Researcher: A phenylalanine stands out on a helix of our target, the ribonuclease P protein component from Chitinophagaceae, beside a patch of strands and basic loops.

The target sequence is: MAKQFTLNKTERLKRRKIIEQLFSEGRAVTAFPIRVQYKMVDQLAVPLQAGFSVSSRNFKRAVDRNRIKRLIREAYRLQKLPLEQALQTKEQQLALFLIYTGKELPAYALVKEKVEVVLKKLLQTVNGVK

The starting minibinder is: DERLKRKILRDYIRAYIYVLAQVEPSEEETEKTRRLKRLFEELKRIYMGFYKGGDDPREVYRRMRKVIKEMQ

Modelled complex:
Amino acid sequence: MAKQFTLNKTERLKRRKIIEQLFSEGRAVTAFPIRVQYKMVDQLAVPLQAGFSVSSRNFKRAVDRNRIKRLIREAYRLQKLPLEQALQTKEQQLALFLIYTGKELPAYALVKEKVEVVLKKLLQTVNGVK
Amino acid sequence: DERLKRKILRDYIRAYIYVLAQVEPSEEETEKTRRLKRLFEELKRIYMGFYKGGDDPREVYRRMRKVIKEMQ
């Protein structure tokens, strides 16, 4: 299995203190219906950690929320490599939280497209390009 | 205590995601979205009193719940 497409336990953002920093001090980029909260941190053993969330008020059924998270996670997993490589080259660490803000269950094609947009925006930020 | 601090973070994030989900789909600002933005700014100020200000978590959580109830 190719290492660059993994999303293992160490790449998942689950630590409360980092999540706290992310939502208290972090910044955001948006390509509706995907919003990414992000912050450069110095507490990670890996270049990039990501968490995933869906509004429980917009999606009452756990099945729907879990499906949306899986779609975002898969799109992220397949497209994160350029960002990871840039972070590793610069010896920087980034925490992300990918949030679905739409009201309807999305098609994967839409999720893939908008995750690509937000990751490209983050890559530009990491590389110092507007 | 740690349980209360976790509730503060959890409820802040839930409110943040809720307000985003109401505001971001709309191209036009409505009275509802304007009210939610004002309430969220108040909620953020209360939360930052906890996060940076060292305010008492019990009082912070009480104030937060009051604002969150008004968002509904």
């Amino acid at each position: 299995m190719a290492k660059q497409f993994t999303l293992n336990k160490t790449e998942r953002l689950k630590r409360r203190k980092i999540i706290e920093q992310l939502f208290s001090e972090g910044r955001a980029v948006t390509a509706f219906p995907i919003r990414v909260q992000y912050k450069m941190v110095d507490q990670l053993a890996v270049p990039l950690q990501a968490g995933f969330s869906v509004s429980s008020r917009n999606f009452k059924r756990a099945v729907d929320r879990n499906r949306i998270k899986r779609l975002i996670r898969e799109a992220y997993r397949l497209q994160k490599l350029p960002l990871e490589q840039a972070l590793q080259t610069k010896e920087q660490q980034l925490a992300l939280f990918l949030i679905y803000t739409g009201k309807e269950l999305p098609a994967y094609a839409l999720v893939k497209e908008k995750v690509e947009v937000v990751l490209k925006k983050l890559l530009q930020t990491v590389n110092g390009v507007k | 205590d740690e349980r209360l601090k976790r509730k503060i973070l959890r409820d802040y994030i839930r409110a943040y995601i809720y307000v985003l989900a109401q505001v971001e789909p709309s191209e036009e600002e409505t009275e509802k979205t304007r009210r939610l933005k004002r309430l969220f700014e108040e909620l953020k100020r209360i939360y930052m009193g906890f996060y940076k200000g060292g305010d008492d978590p019990r009082e912070v959580y009480r104030r937060m719940r009051k604002v969150i109830k008004e968002m509904q």

Modeller: Every structure and binding effect here is computed, and none is measured. That phenylalanine is target Phe23. Swaps are always in the binder, and each candidate is compared with the parent, the best design so far.

Researcher: Take Glu24Asp with Phe50Val. Glu24, on the binder's first helix, meets target Phe32, pairs with Arg35 and hydrogen-bonds to Thr101. Phe50, on the second, grazes target Glu20.

Modeller: The modelled interaction gets weaker. Neither new residue keeps a steady contact. Aspartate retains the charge but probably lacks the reach, though valine may share the blame.

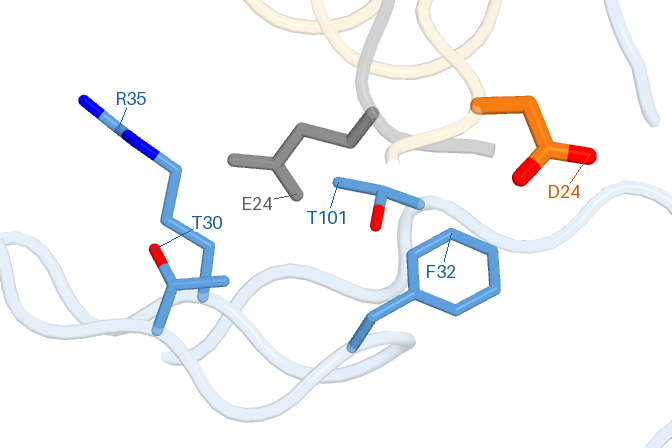
Glu24Asp near target Phe32, Arg35 and Thr101, with the old side chain gray, the new one orange and target residues blue. Each close-up shows one of several predicted models, with close polar atoms joined by dashes; the text counts only contacts that most of the models share.

Researcher: What about Ile13Val, Tyr51Gly and Gln72Glu? Ile13 rests against target Phe23. Tyr51 covers target Glu20, Ser24 and Glu25, hydrogen-bonding to the last. Terminal Gln72 brushes target Arg57.

Modeller: They weaken the modelled interaction. Val13 still meets Phe23 and Glu72 forms a salt bridge with Arg57, but Gly51 holds nothing. Losing the tyrosine's broad contact is the likeliest cost.

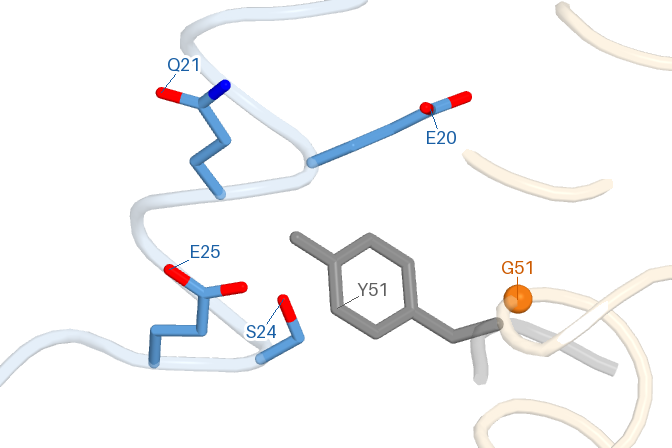
Tyr51Gly beside target Glu20, Gln21, Ser24 and Glu25.

Researcher: And Ile13Met with Gln72Ile, at those same contacts with target Phe23 and Arg57?

Modeller: The modelled interaction is about unchanged. Flexible Met13 reaches target Ile19 and Phe97 as well as Phe23, and Ile72 leans on Arg57. The extra contacts bring no evident gain.

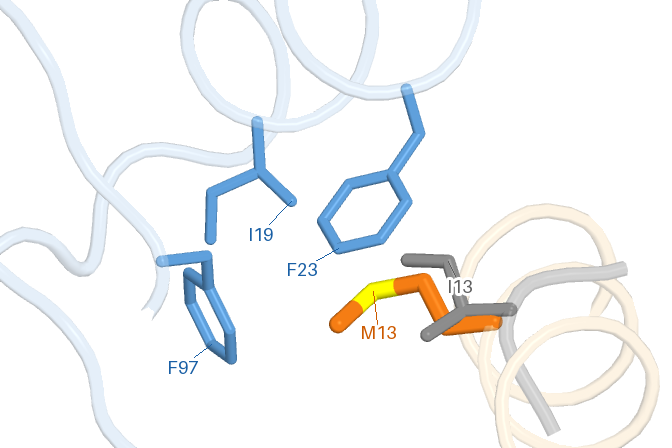
Ile13Met with target Ile19, Phe23 and Phe97.

Researcher: Next are Ile17Tyr and Ala21Ser, in the first helix. Ile17 sits against target Ser55 and Ile99, while Ala21 skims target Ser55, Asn58, Thr101 and Lys103.

Modeller: That gives a much weaker modelled interaction. Tyr17 adds target Val54 and a hydrogen bond to Ser53, and Ser21 bonds to target Asn58. The contacts don't explain the drop, though a bulky ring may fit poorly against the strands.

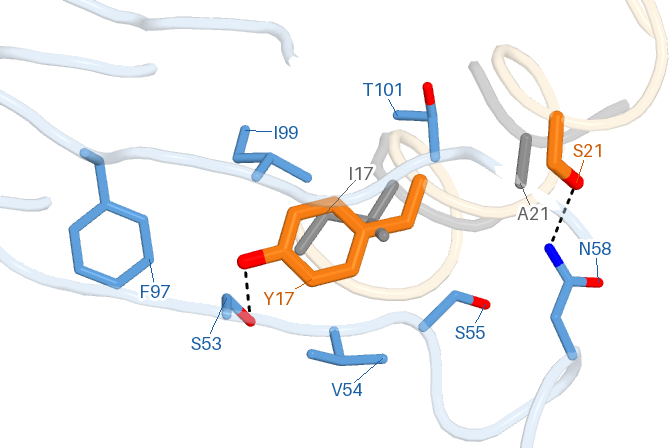
Ile17Tyr and Ala21Ser among target Ser53, Val54, Ser55, Asn58 and Ile99.

Researcher: How about Tyr16Phe, Arg34Lys and Lys44Arg? Tyr16 touches target Phe23 and Gln37 and hydrogen-bonds to Arg35 and Gln37. The other two, on the second helix, have no lasting partner.

Modeller: The modelled interaction holds level. Phe16 keeps the ring contacts without the hydrogen bonds, Lys34 stays free, and Arg44 bonds to the backbone of target Phe23 and Ser24. A loss and a gain may cancel.

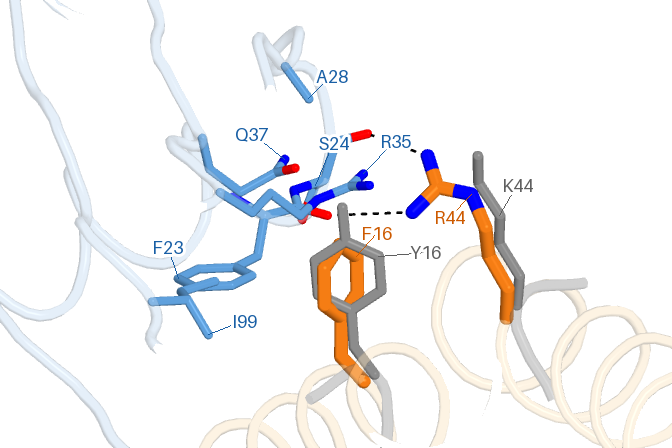
Tyr16Phe and Lys44Arg around target Phe23, Ser24, Arg35 and Gln37.

Researcher: Suppose Ile13Val comes with Leu20Asp. Ile13 meets target Phe23, and Leu20 lies against target Arg35 and Thr101.

Modeller: The modelled interaction weakens, and the binder sits differently. Val13 loses Phe23, while Asp20 bonds to target Ser53 and pairs with Lys69. Valine kept its contact earlier, so I suspect the charge replacing leucine's nonpolar surface.

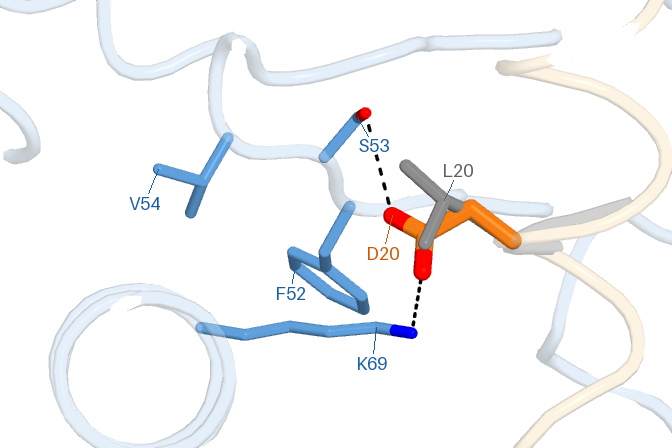
Leu20Asp near target Phe52, Ser53, Val54 and Lys69, with the old binder laid onto the new pose.

Researcher: What do Ala21Lys and Pro25Lys do? Ala21 lies lightly by target Asn58 and Thr101, and Pro25, ending the first helix, touches target Phe32.

Modeller: They make the modelled interaction far weaker. Lys21 presses against Asn58 and Thr101, Lys25 sits near target Lys103, and binder Glu24 loses its salt bridge. Added positive charge probably suits this basic region badly.

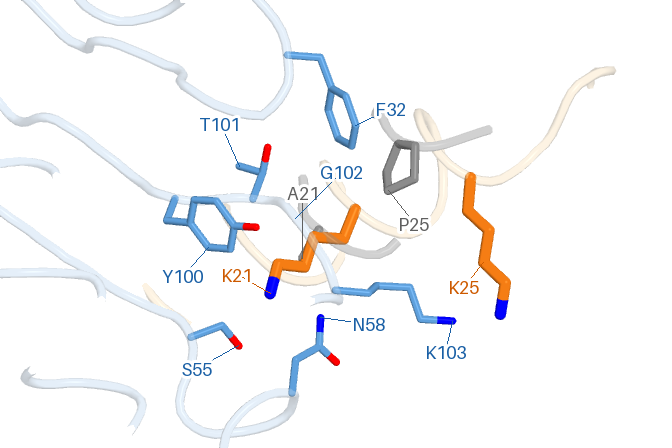
Ala21Lys and Pro25Lys near target Phe32, Asn58, Thr101 and Lys103.

Researcher: Consider Leu9His, Ile13Trp and Tyr16Met. Leu9 contacts target Arg16 and Glu20, Ile13 and Tyr16 flank target Phe23, and Tyr16 also bonds to target Arg35 and Gln37.

Modeller: The modelled interaction is much weaker, and no placement of the binder is reliable enough to read contacts from. Changing successive turns of one helix face may spoil the fit around Phe23, but no swap can be singled out.

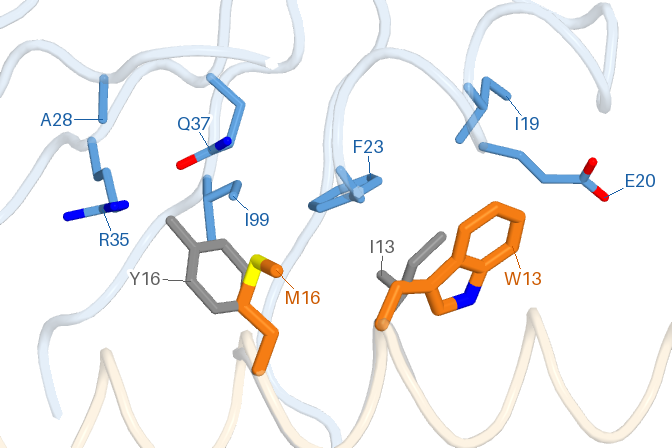
Tyr16Met and Ile13Trp with target Ile19, Phe23, Arg35 and Gln37.

Researcher: And Glu2Gln with Pro25Tyr? Binder Glu2 forms a salt bridge with target Arg16, and Pro25 meets target Phe32.

Modeller: A weaker modelled interaction results. Tyr25 touches Phe32 and target Lys103, but neutral Gln2 only grazes Arg16. The lost charge pair could account for it, as could the ring's bulk.

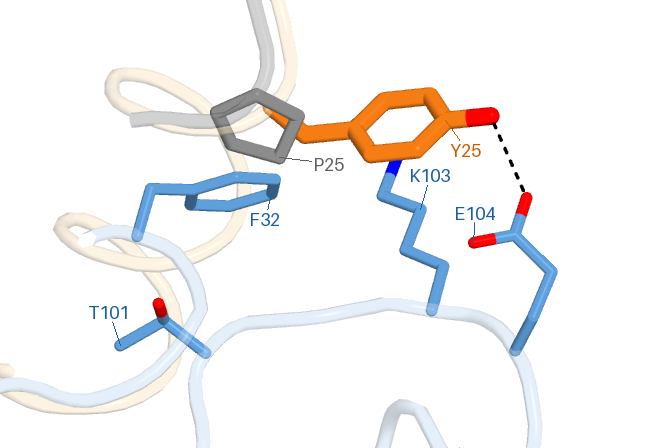
Pro25Tyr beside target Phe32, Thr101 and Lys103.

Researcher: Now Arg6Gln, Ile17Met and Glu24Phe. Binder Arg6 lies against the like-charged target Arg16. Ile17 meets target Ser55 and Ile99, and Glu24 holds target Phe32, Arg35 and Thr101.

Modeller: Together they leave the modelled interaction weaker. Gln6 stays against Arg16 and Met17 spreads to target Ser53 and Val54, but Phe24 hardly reaches Arg35. As with aspartate, losing the glutamate's polar contacts is a plausible cause.

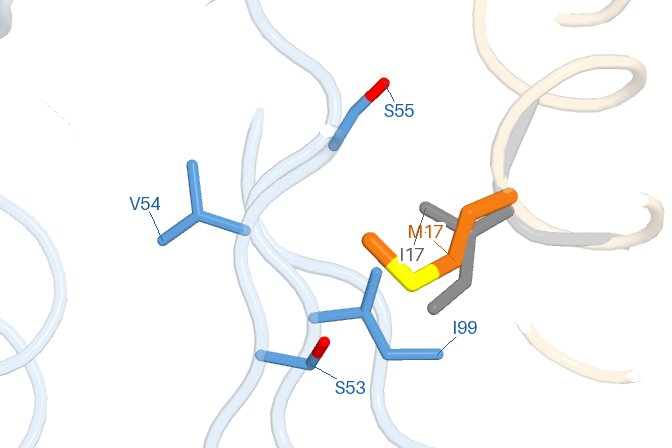
Ile17Met with target Ser53, Val54, Ser55 and Ile99.

Researcher: What of Pro25Asn with Phe50Tyr? Pro25 rests on target Phe32, and Phe50 makes only glancing contact with target Glu20.

Modeller: The modelled interaction gets far stronger, and this candidate becomes the parent. Asn25 keeps Phe32, adds target Lys103 and hydrogen-bonds to the backbone of target Thr101. Tyr50 settles against Glu20, bonding to it and to target Arg16. Both supply hydrogen-bonding groups the old side chains lacked, so either could drive the gain.

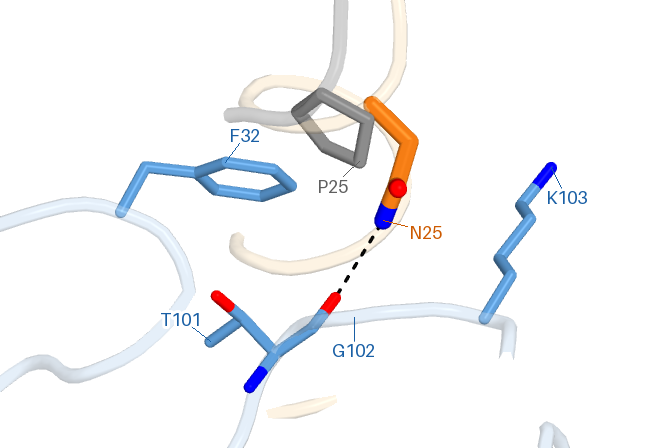
Pro25Asn with target Phe32, Thr101, Gly102 and Lys103.

Researcher: From that parent, what about Arg6Met and Tyr47Phe? Arg6 touches target Arg16, and Tyr47, on the second helix, hydrogen-bonds to target Ser24.

Modeller: Little changes in the modelled interaction. Met6 still lies against Arg16, while Phe47 only skims target Glu20 and Ser24. The hydroxyl seems dispensable, unless the methionine makes up for it.

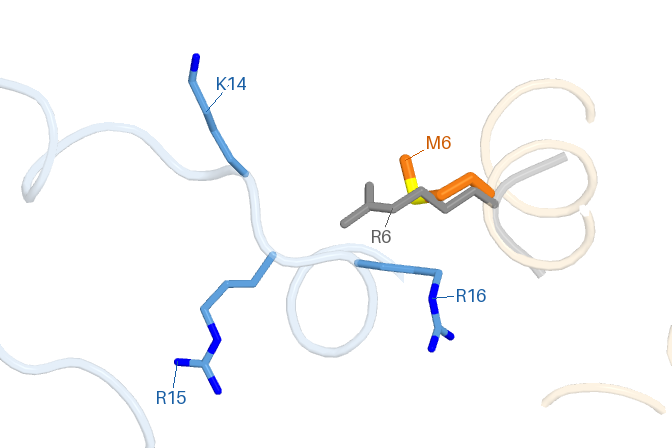
Arg6Met near target Lys14, Arg15 and Arg16.

Researcher: Then take Lys44Arg with Tyr47Trp. Lys44 has no steady partner, and Tyr47 has that bond to target Ser24.

Modeller: The modelled interaction strengthens, so both swaps carry forward. Arg44 bonds to the backbone of target Phe23 and Ser24. Trp47 keeps a hydrogen bond to Ser24 and lays its larger ring against target Glu20. Arg44 made the same bonds earlier without a net gain, but with different accompanying swaps, so the credit stays shared.

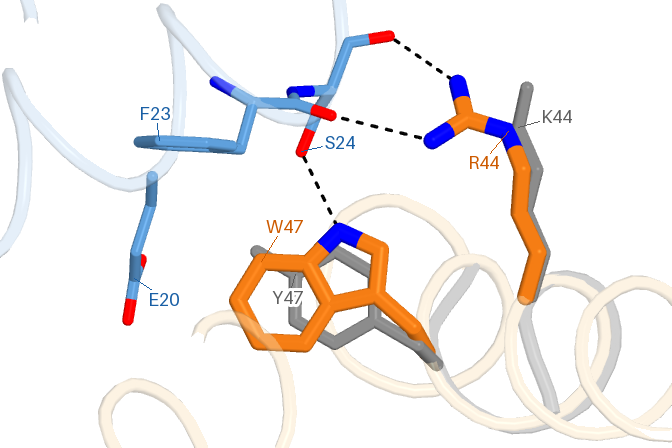
Tyr47Trp and Lys44Arg with target Glu20, Phe23 and Ser24.

Researcher: How do Ala21Ser and Glu41Arg fare? Ala21 now rests against target Thr101, and Glu41, on the second helix, holds nothing on the target.

Modeller: The modelled interaction stays about the same. Ser21 keeps Thr101 and bonds to target Asn58, while Arg41 finds no partner. Serine looks tolerated, which points to Tyr17 in the earlier large drop.

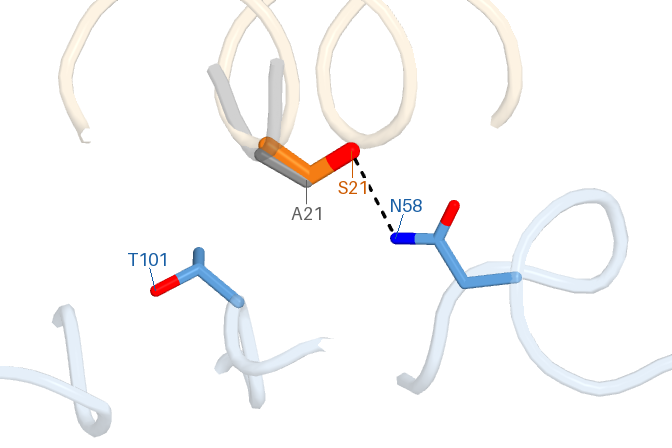
Ala21Ser beside target Asn58 and Thr101.

Researcher: And Ala21Ser with Ile8Val? Ala21 meets target Thr101, while Ile8, in the first helix, makes no lasting contact.

Modeller: There is no clear shift in the modelled interaction. Val8 stays out of contact, and Ser21 again bonds to target Asn58. That bond may merely replace one to water.

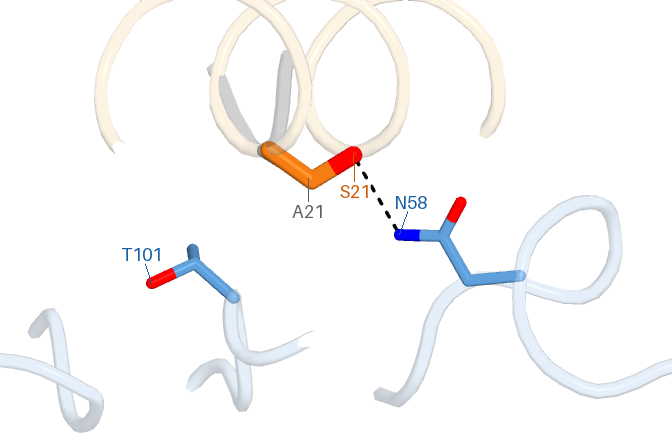
Ala21Ser with target Asn58 and Thr101.

Researcher: What about Ala21Ser, Gln22Glu and Glu27Pro? Ala21 touches target Thr101, Gln22 brushes target Asn58 and Lys103, and Glu27, in the loop between the helices, has no target partner.

Modeller: The modelled interaction gets stronger, making this the parent. Ser21 bonds to Asn58 and the Thr101 backbone, Glu22 forms a salt bridge with Lys103, and Pro27 stays clear of the target. Since serine brought no gain before, the charge pair is a likely contributor, though proline may also stiffen the loop.

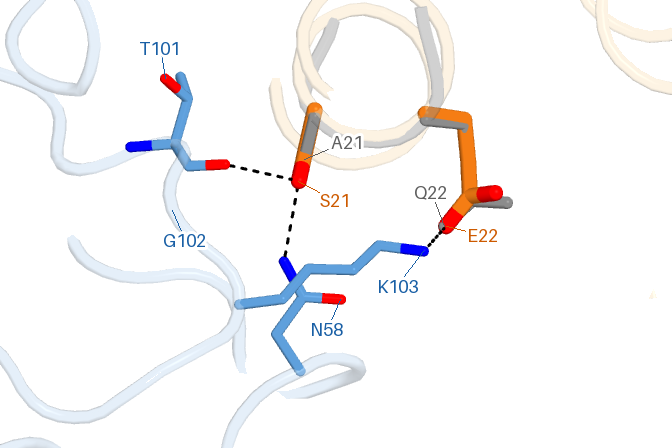
Ala21Ser and Gln22Glu with target Asn58, Thr101, Gly102 and Lys103.

Researcher: Which design comes out best overall?

Modeller: That last candidate, with a confidently predicted interface and a far stronger modelled interaction than the start. It carries Ala21Ser, Gln22Glu, Pro25Asn, Glu27Pro, Lys44Arg, Tyr47Trp and Phe50Tyr.

Its sequence is: DERLKRKILRDYIRAYIYVLSEVENSPEETEKTRRLKRLFEELRRIWMGYYKGGDDPREVYRRMRKVIKEMQ

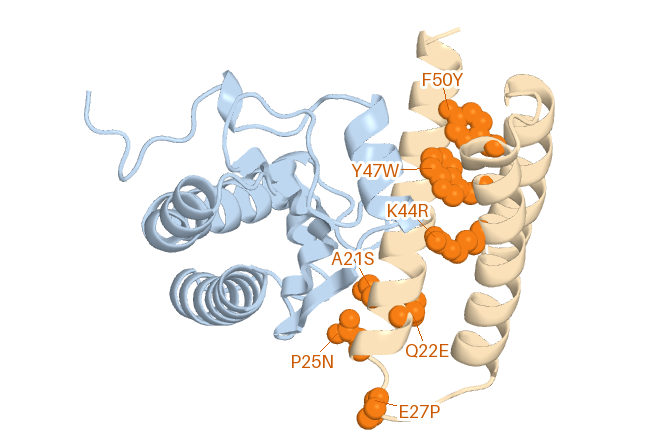
The whole final complex, with the target pale blue, the binder pale orange and side chains that differ from the start as orange spheres.

Researcher: So what does this target want from a binder?

Modeller: The predictions favor a mostly nonpolar stripe along the first helix: Leu9, Ile13 or methionine, and a ring at 16 along the target helix bearing Phe23, then Ile17 and Leu20 against the strands and Thr101. Around it they favor polar partners: Glu2 for target Arg16, Glu22 for target Lys103, and Ser21, Glu24 and Asn25 around target Thr101. On the second helix, they favor Arg44 reaching the target backbone, with the hydrogen-bonding aromatics Trp47, Tyr50 and Tyr51 over target Glu20 through Glu25.

They disfavor bulky rings at binder positions 13 and 17, aspartate at 20, lysines at 21 and 25, and giving up Glu24 or Tyr51. Every swap came with others, so these preferences remain inferences.